Researcher: The target is a globin with this sequence: MDQFGDVQQSFGRCLRENPDFVADFYQRLLASNERFPAMFAHTDWPKQNKLIRRGISMVITYAGSPGVARRQIEDIAKVHSRKGHAPVEPHMYDHWIESLLLTVQNSDPRYDTTLGKRWREALIPAIDFMRGSY

The starting binder is an 80-residue minibinder: DPLTDLEAFFSTLLDDIDDEIEELEALEDSDDEEVYASGSSGAFGFEPEEKLTKAEAKKAKRAAKKERRRLLALARRALA

Structure prediction before any mutation:
Amino acid sequence: MDQFGDVQQSFGRCLRENPDFVADFYQRLLASNERFPAMFAHTDWPKQNKLIRRGISMVITYAGSPGVARRQIEDIAKVHSRKGHAPVEPHMYDHWIESLLLTVQNSDPRYDTTLGKRWREALIPAIDFMRGSY
Amino acid sequence: DPLTDLEAFFSTLLDDIDDEIEELEALEDSDDEEVYASGSSGAFGFEPEEKLTKAEAKKAKRAAKKERRRLLALARRALA
Repeated sequence: MDQFGDVQQSFGRCLRENPDFVADFYQRLLASNERFPAMFAHTDWPKQNKLIRRGISMVITYAGSPGVARRQIEDIAKVHSRKGHAPVEPHMYDHWIESLLLTVQNSDPRYDTTLGKRWREALIPAIDFMRGSY
Repeated sequence: DPLTDLEAFFSTLLDDIDDEIEELEALEDSDDEEVYASGSSGAFGFEPEEKLTKAEAKKAKRAAKKERRRLLALARRALA
């Protein structure tokens, strides 16, 4: 089992148990910071909904098996860097993390605070890499 | 069921990578040099689709197939 198999199971469970998981995530994200709605003003939501699911999965995979996910995490980091196509300031990732964890809490019937801490641990390696690439 | 949840995680990720490979193959076969899609938005926002030449699409496809093989190997170990 991967070092973060518990988080992989939790995300799989979230996707199985909540067909609206991604929509719920973005509803929370867009409400979390007044600048975010403008950043998504021209988003193709059907495409974005698939991409974020993959993005979350690769963030989790990066924590336990970085070689598998490295290309995709590096590409995301470049996109969100200071001179990238969609810059994301380092502090904005906190809103992303908290919106994701609230959505997990409301989607995973097995959620508890221990699992919440495990999720944070799984997100940190990729998110810190992205922050540091700004 | 823990095994079912883990299967859902890996099957979703493999399906998404397969979608990327299919898009890159379509770009290689197209008369249209336009835009390798939708793979660019990362953790946050959708950004405009990135344009790739056919040569860049071929390279990206090879990289995605390599990543898929690594992910499949990881999934098989986790599900065994």

Where does it sit?

Modeller: Its first helix lies against the target's Gln8 to Arg16 stretch and the helix bearing Arg53, Arg54 and Ser57. Its loop reaches the target's His80 and Trp96, and its second helix meets the target's Val68 and Arg71. All structures and binding effects here are computed, not measured.

Researcher: The first trial changes the binder's Glu47 to Gly. What is the expected outcome?

Modeller: Binding is likely improved. Glu47, in the loop, rests against the target's Val79, while Gly makes no lasting contact. The binder's Ala63 gains contact with target Arg71, and its Glu67 loses a hydrogen bond to target Gln72. Removing a charge beside a nonpolar residue, or freeing the loop, may help. This becomes the current lead.

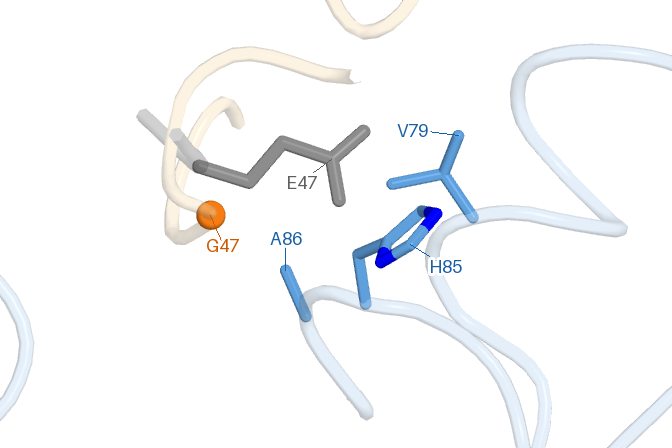
Glu47 to Gly near target Val79, His85 and Ala86, with the old side chain gray, the new one orange and target residues blue. Dashes in these pictures mark polar contacts in a single prediction; the text goes by what most predictions agree on, which may be fewer bonds.

Researcher: Is Asp5 to Glu with Ile17 to Glu likely to make it stickier?

Modeller: No, likely far less sticky. In the first helix, Asp5 forms salt bridges with the target's Arg13 and Arg16, and Ile17 lies against target Arg54. The variant has no reliable placement on the target, and either mutation could be responsible.

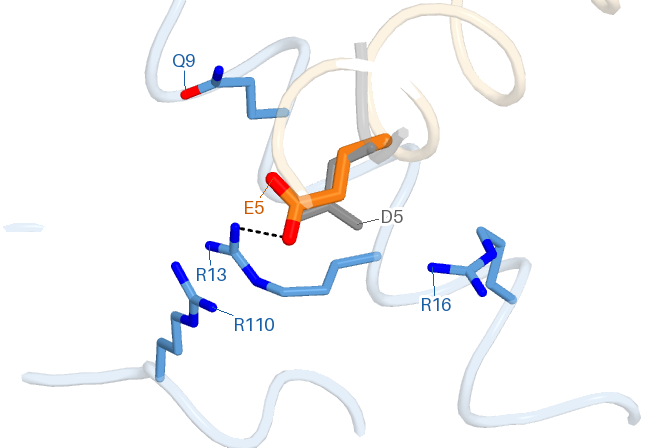
Asp5 to Glu, with target Gln9, Arg13 and Arg16.

Researcher: Would ordering Glu20 to Asp with Gly47 to Tyr give me a better binder?

Modeller: No, an equivalent one is predicted. Asp20, in the first helix, keeps the salt bridge to target Arg54. Tyr47 adds contact with target Leu51 and Val79, but without evident benefit, so the current lead stays.

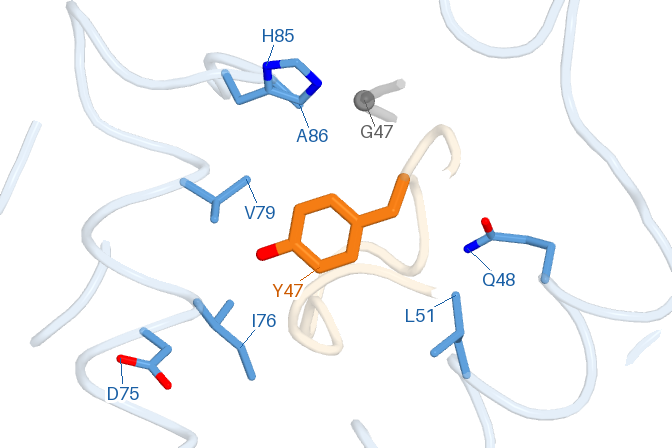
Gly47 to Tyr, with target Leu51, Ile76 and Val79.

Researcher: Is Asp5 to Ile predicted to improve on the current lead?

Modeller: No, it is a large predicted step backward. Ile cannot pair with the target's Arg13 and Arg16, and no convincing bound arrangement emerges. As this is the only mutation, Asp5 looks like an anchor.

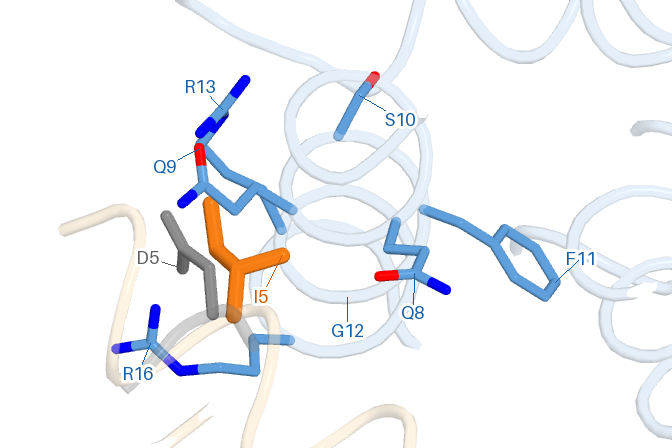
Asp5 to Ile, overlaid on the earlier pose, with target Gln9, Arg13 and Arg16.

Researcher: Is the effect of Asp5 to Val with Leu74 to Asn on affinity positive, negative or null?

Modeller: Strongly negative, by prediction, with the pose again uncertain. Leu74, in the second helix, only grazes the target around Ser65 and Val68. Val5 removes the charge facing the target arginines, which is the likelier cause, though the two mutations are not separated.

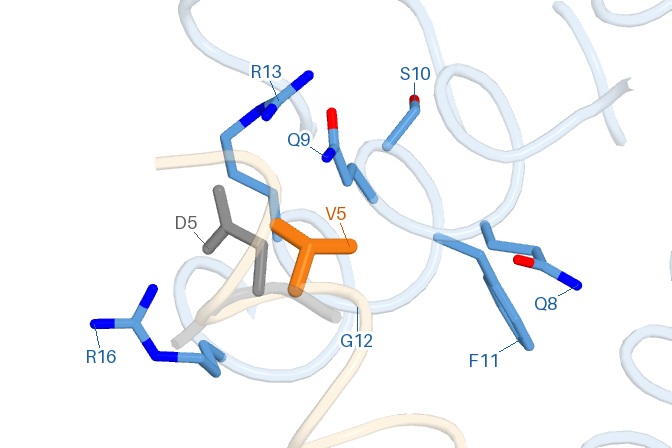
Asp5 to Val, overlaid on the earlier pose, with target Gln9, Arg13 and Arg16.

Researcher: What is expected from Phe9 to Ser with Ile17 to Lys?

Modeller: Binding is likely severely impaired. Phe9, in the first helix, nestles against the target's Gln8, Phe11, Ser57 and Ile60. The small, polar Ser leaves that patch, while Lys17 gives up contact with target Arg54, a like charge. The binder shifts and loses contacts at the start of the helix. Both mutations may contribute.

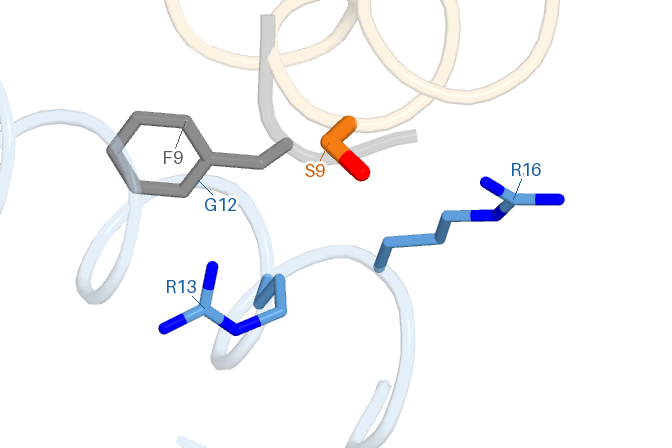
Phe9 to Ser, with the old binder overlaid on the new pose, near target Gly12, Arg13 and Arg16.

Researcher: Are Phe9 to Met and Arg70 to Pro together likely to make it stickier?

Modeller: No, likely much less sticky. Met9 still reaches the target's Gln8 and Phe11, but not Ser57 or Ile60. Pro70 loses Arg70's contact with target Val68 and may distort the second helix. The patch may need a ring, but the proline clouds that inference.

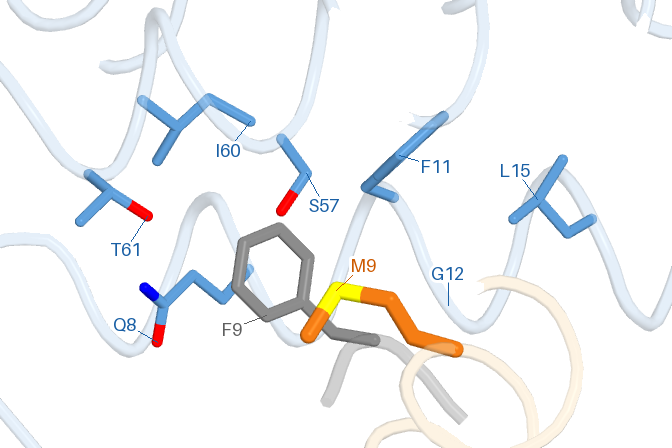
Phe9 to Met, with target Gln8, Phe11, Ser57 and Ile60.

Researcher: Would I get a better binder by ordering Ala63 to Val?

Modeller: No, it should be equivalent. Either residue rests against target Arg71 from the second helix, and the extra bulk finds no new partner. Ala63 stays.

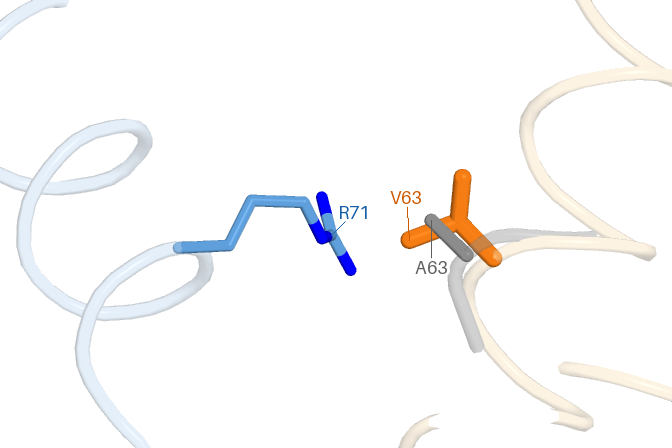
Ala63 to Val, with target Arg71.

Researcher: Does Glu49 to Asp with Leu71 to Lys count as an improvement?

Modeller: No, the prediction is a major step backward, with no dependable pose. Glu49, in the loop, pairs with target Lys47, and Leu71, in the second helix, leans on target Val68. The shorter acid may fall short, or the new charge may suit a nonpolar contact poorly.

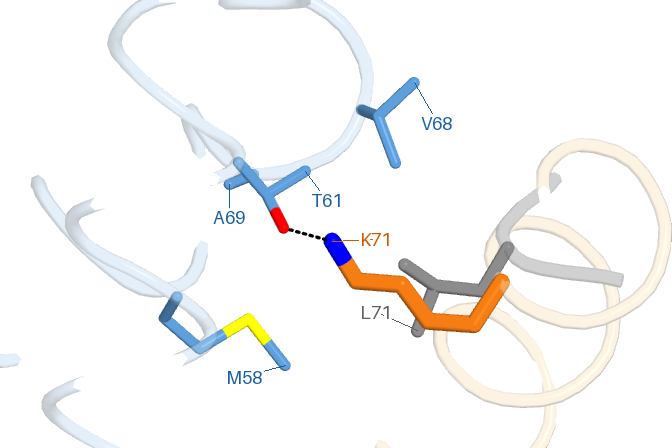
Leu71 to Lys, with target Met58, Thr61, Val68 and Ala69.

Researcher: Which way does Asp5 to Ser move affinity, if at all?

Modeller: The computed effect is strongly negative. Ser is small and polar but cannot form salt bridges with target Arg13 and Arg16, and the binder finds no settled position. Polarity alone seems insufficient here.

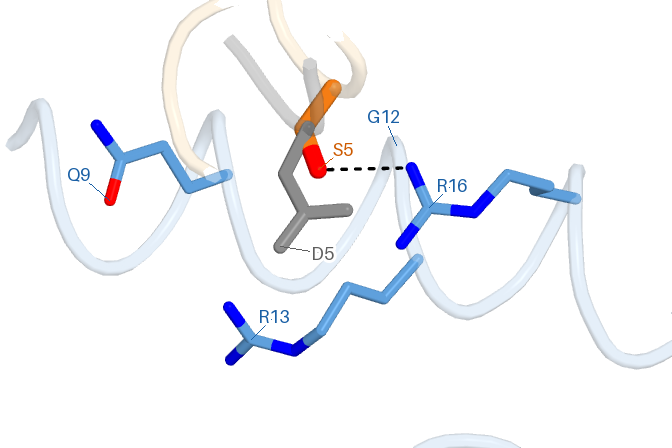
Asp5 to Ser, with target Gln9, Arg13 and Arg16.

Researcher: Give me the expected outcome for Asp1 to Gly.

Modeller: Binding is likely comparable to the current lead. Asp1, at the binder's tip, forms a salt bridge with target Arg16, which Gly only brushes. That bridge seems dispensable, perhaps because chain ends are mobile and the binder's Asp5 already engages this arginine. The mutation is not kept.

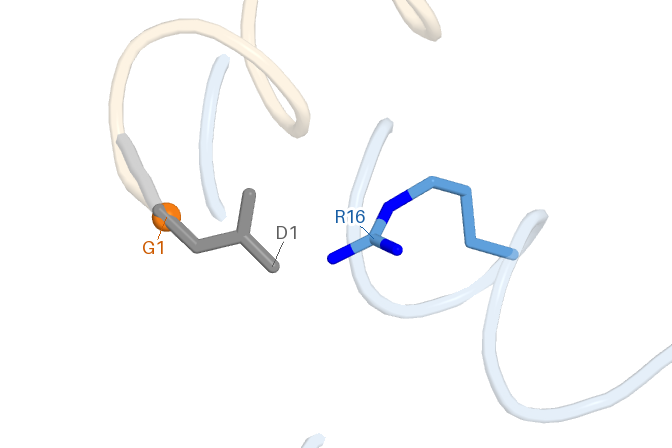
Asp1 to Gly, with target Arg16.

Researcher: Is the binder likely to be stickier with Phe10 to Met and Phe46 to Asn?

Modeller: No, likely far less so. Position 10, in the first helix, skims target Gln8 either way. In the loop, Phe46 skims target His80, whereas Asn makes a backbone hydrogen bond with target Gln48. Both helices lose some contacts and others appear, which hardly explains so large a drop. The rings may support the binder's own shape.

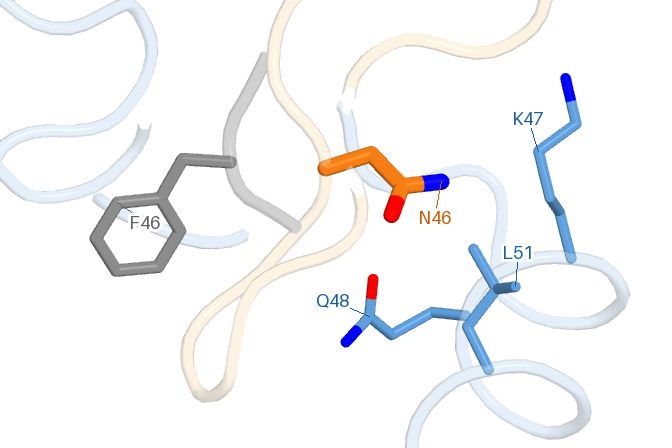
Phe46 to Asn, with the old binder overlaid on the new pose, near target Lys47, Gln48 and Leu51.

Researcher: Would ordering Glu20 to Leu get me a better binder?

Modeller: Yes, a better one is predicted. Leu gives up the salt bridge to target Arg54 and hardly meets that residue, and the binder's Glu67 loses its bridge to target Arg71. The contacts don't explain the gain, although Leu favors helices and may steady the first one. The current lead now carries Gly47 and Leu20.

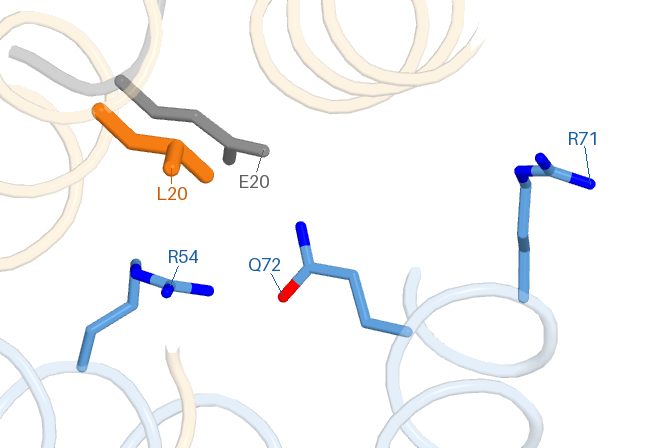
Glu20 to Leu, with target Arg54, Arg71 and Gln72.

Researcher: Is Asp16 to Gln an improvement on that design?

Modeller: No, it is predicted to be a large step backward. Asp16, in the first helix, forms a salt bridge with target Arg53. Neutral Gln lies against target Lys50 and Arg54 instead, and the binder's Asp19 loses its bridge to that lysine. This basic patch appears to need the negative charge.

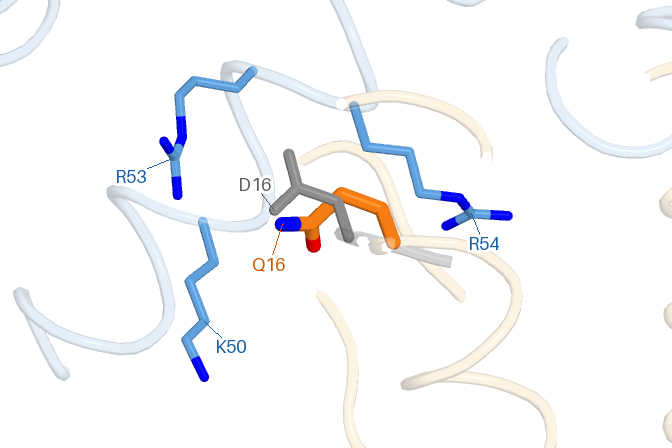
Asp16 to Gln, with target Lys50, Arg53 and Arg54.

Researcher: Is the effect of Asp5 to Gln with Leu20 to Asp positive, negative or null?

Modeller: The expected effect is strongly negative, and the pose is unresolved. Asp20 puts an acid back near target Arg54, while Gln5 removes the one facing target Arg13 and Arg16. The earlier single mutations at position 5 make Gln the main suspect.

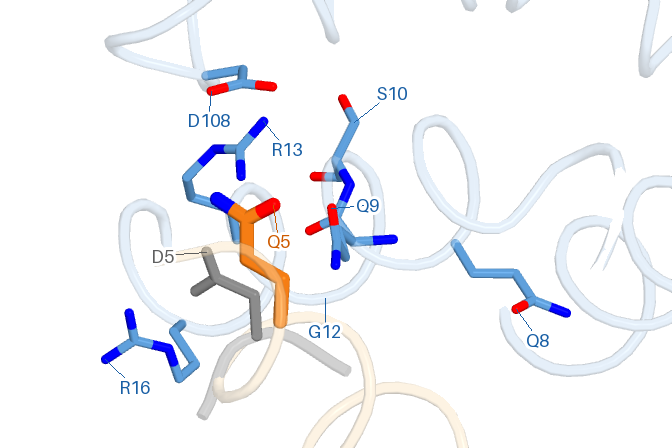
Asp5 to Gln, overlaid on the earlier pose, with target Gln9, Arg13 and Arg16.

Researcher: How should Gly42 to Tyr compare with the current lead?

Modeller: Binding is likely comparable. Gly42, in the loop, sits loosely near target Met39, Phe40, Thr43 and Ala86. Tyr settles on Ala86, but the pose shifts: the binder's Ala43 leaves target Met39, and its Phe46 leaves target Ile52 and Gly55. Gains and losses may cancel.

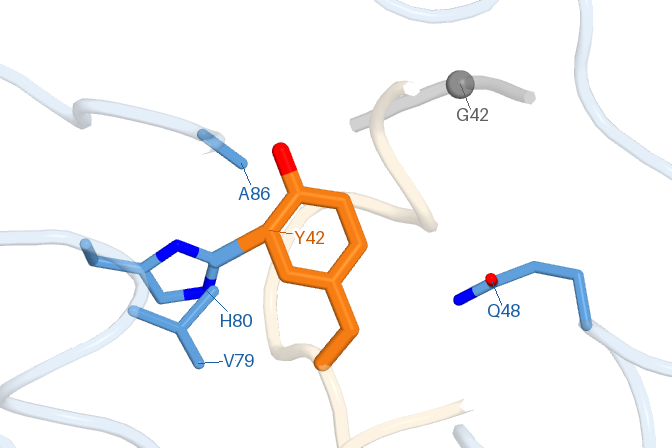
Gly42 to Tyr, with the old binder overlaid on the new pose, near target Val79, His80 and Ala86.

Researcher: Is Gly42 to Tyr with Arg70 to Lys likely to be stickier?

Modeller: No, likely unchanged. Tyr42 now lies against target Leu51, Arg54, Gln72 and Ile76, and the same loop contacts are lost as the pose shifts. Lys70 keeps contact with target Val68 but drops the hydrogen bond to the backbone of target Gly67. The ring's two different placements suggest it has no particular niche. Neither mutation is kept.

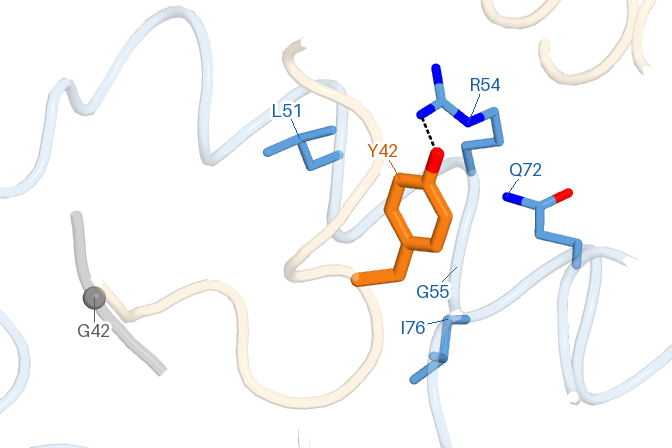
Gly42 to Tyr, with the old binder overlaid on the new pose, near target Leu51, Arg54, Gln72 and Ile76.

Researcher: Would ordering Leu13 to Tyr with Ala43 to Leu give me a better binder?

Modeller: Yes, the prediction is a better binder. Tyr13, in the first helix, meets the same target residues as Leu did: Arg54, Ser57 and Met58. In the loop, Ala43 rests on target Met39 and Phe40, whereas Leu reaches target Gly55, Val59, Trp96 and Met130, with backbone hydrogen bonds to His80 and Trp96. The pose shifts, and the binder's Phe44 and Gly45 gain backbone hydrogen bonds to target Tyr26 and Thr43, respectively. Filling a hydrophobic pocket plausibly helps, but neither mutation is tested alone. Both are kept.

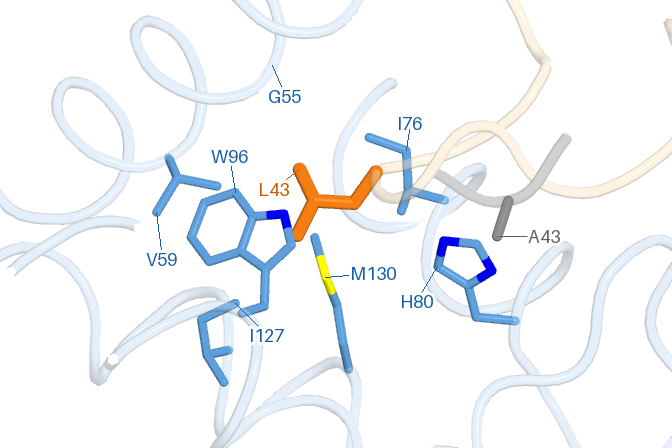
Ala43 to Leu, with the old binder overlaid on the new pose, near target Val59, His80, Trp96 and Met130.

Researcher: Which design is best overall?

Modeller: The one combining Tyr13, Leu20, Leu43 and Gly47. It is predicted to bind far better than the starting design, with a confidently modelled interface.

Its sequence is: DPLTDLEAFFSTYLDDIDDLIEELEALEDSDDEEVYASGSSGLFGFGPEEKLTKAEAKKAKRAAKKERRRLLALARRALA

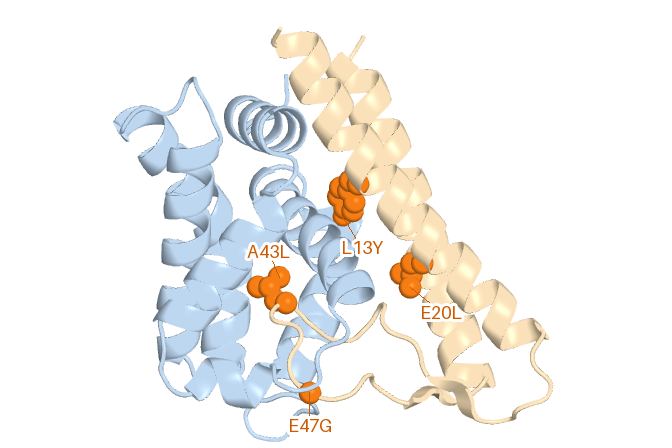
The final complex, with the target pale blue, the binder pale orange and side chains that differ from the start as orange spheres.

Researcher: What does this target want from a binder?

Modeller: The predictions favor two acidic anchors on the first helix: Asp5 against target Arg13 and Arg16, and Asp16 against target Arg53. Between them, the best design has aromatic rings, with Phe9 on target Phe11 and Ile60, and Tyr13 on target Met58. Its loop puts hydrophobic Leu43 and Phe44 beside target Trp96, and Phe46 on target Phe36, Met39 and Phe40, though their separate contributions are unknown.

The predictions also favor Gly over Glu at binder position 47 and Leu over Glu at 20, so not every salt bridge is worth keeping. Extra bulk at binder positions 42 and 63 brings no expected gain. Above all, they argue against neutralizing Asp5 or Asp16 and, less certainly because those mutations come in pairs, against replacing Phe9 or Phe46 or putting proline in the second helix.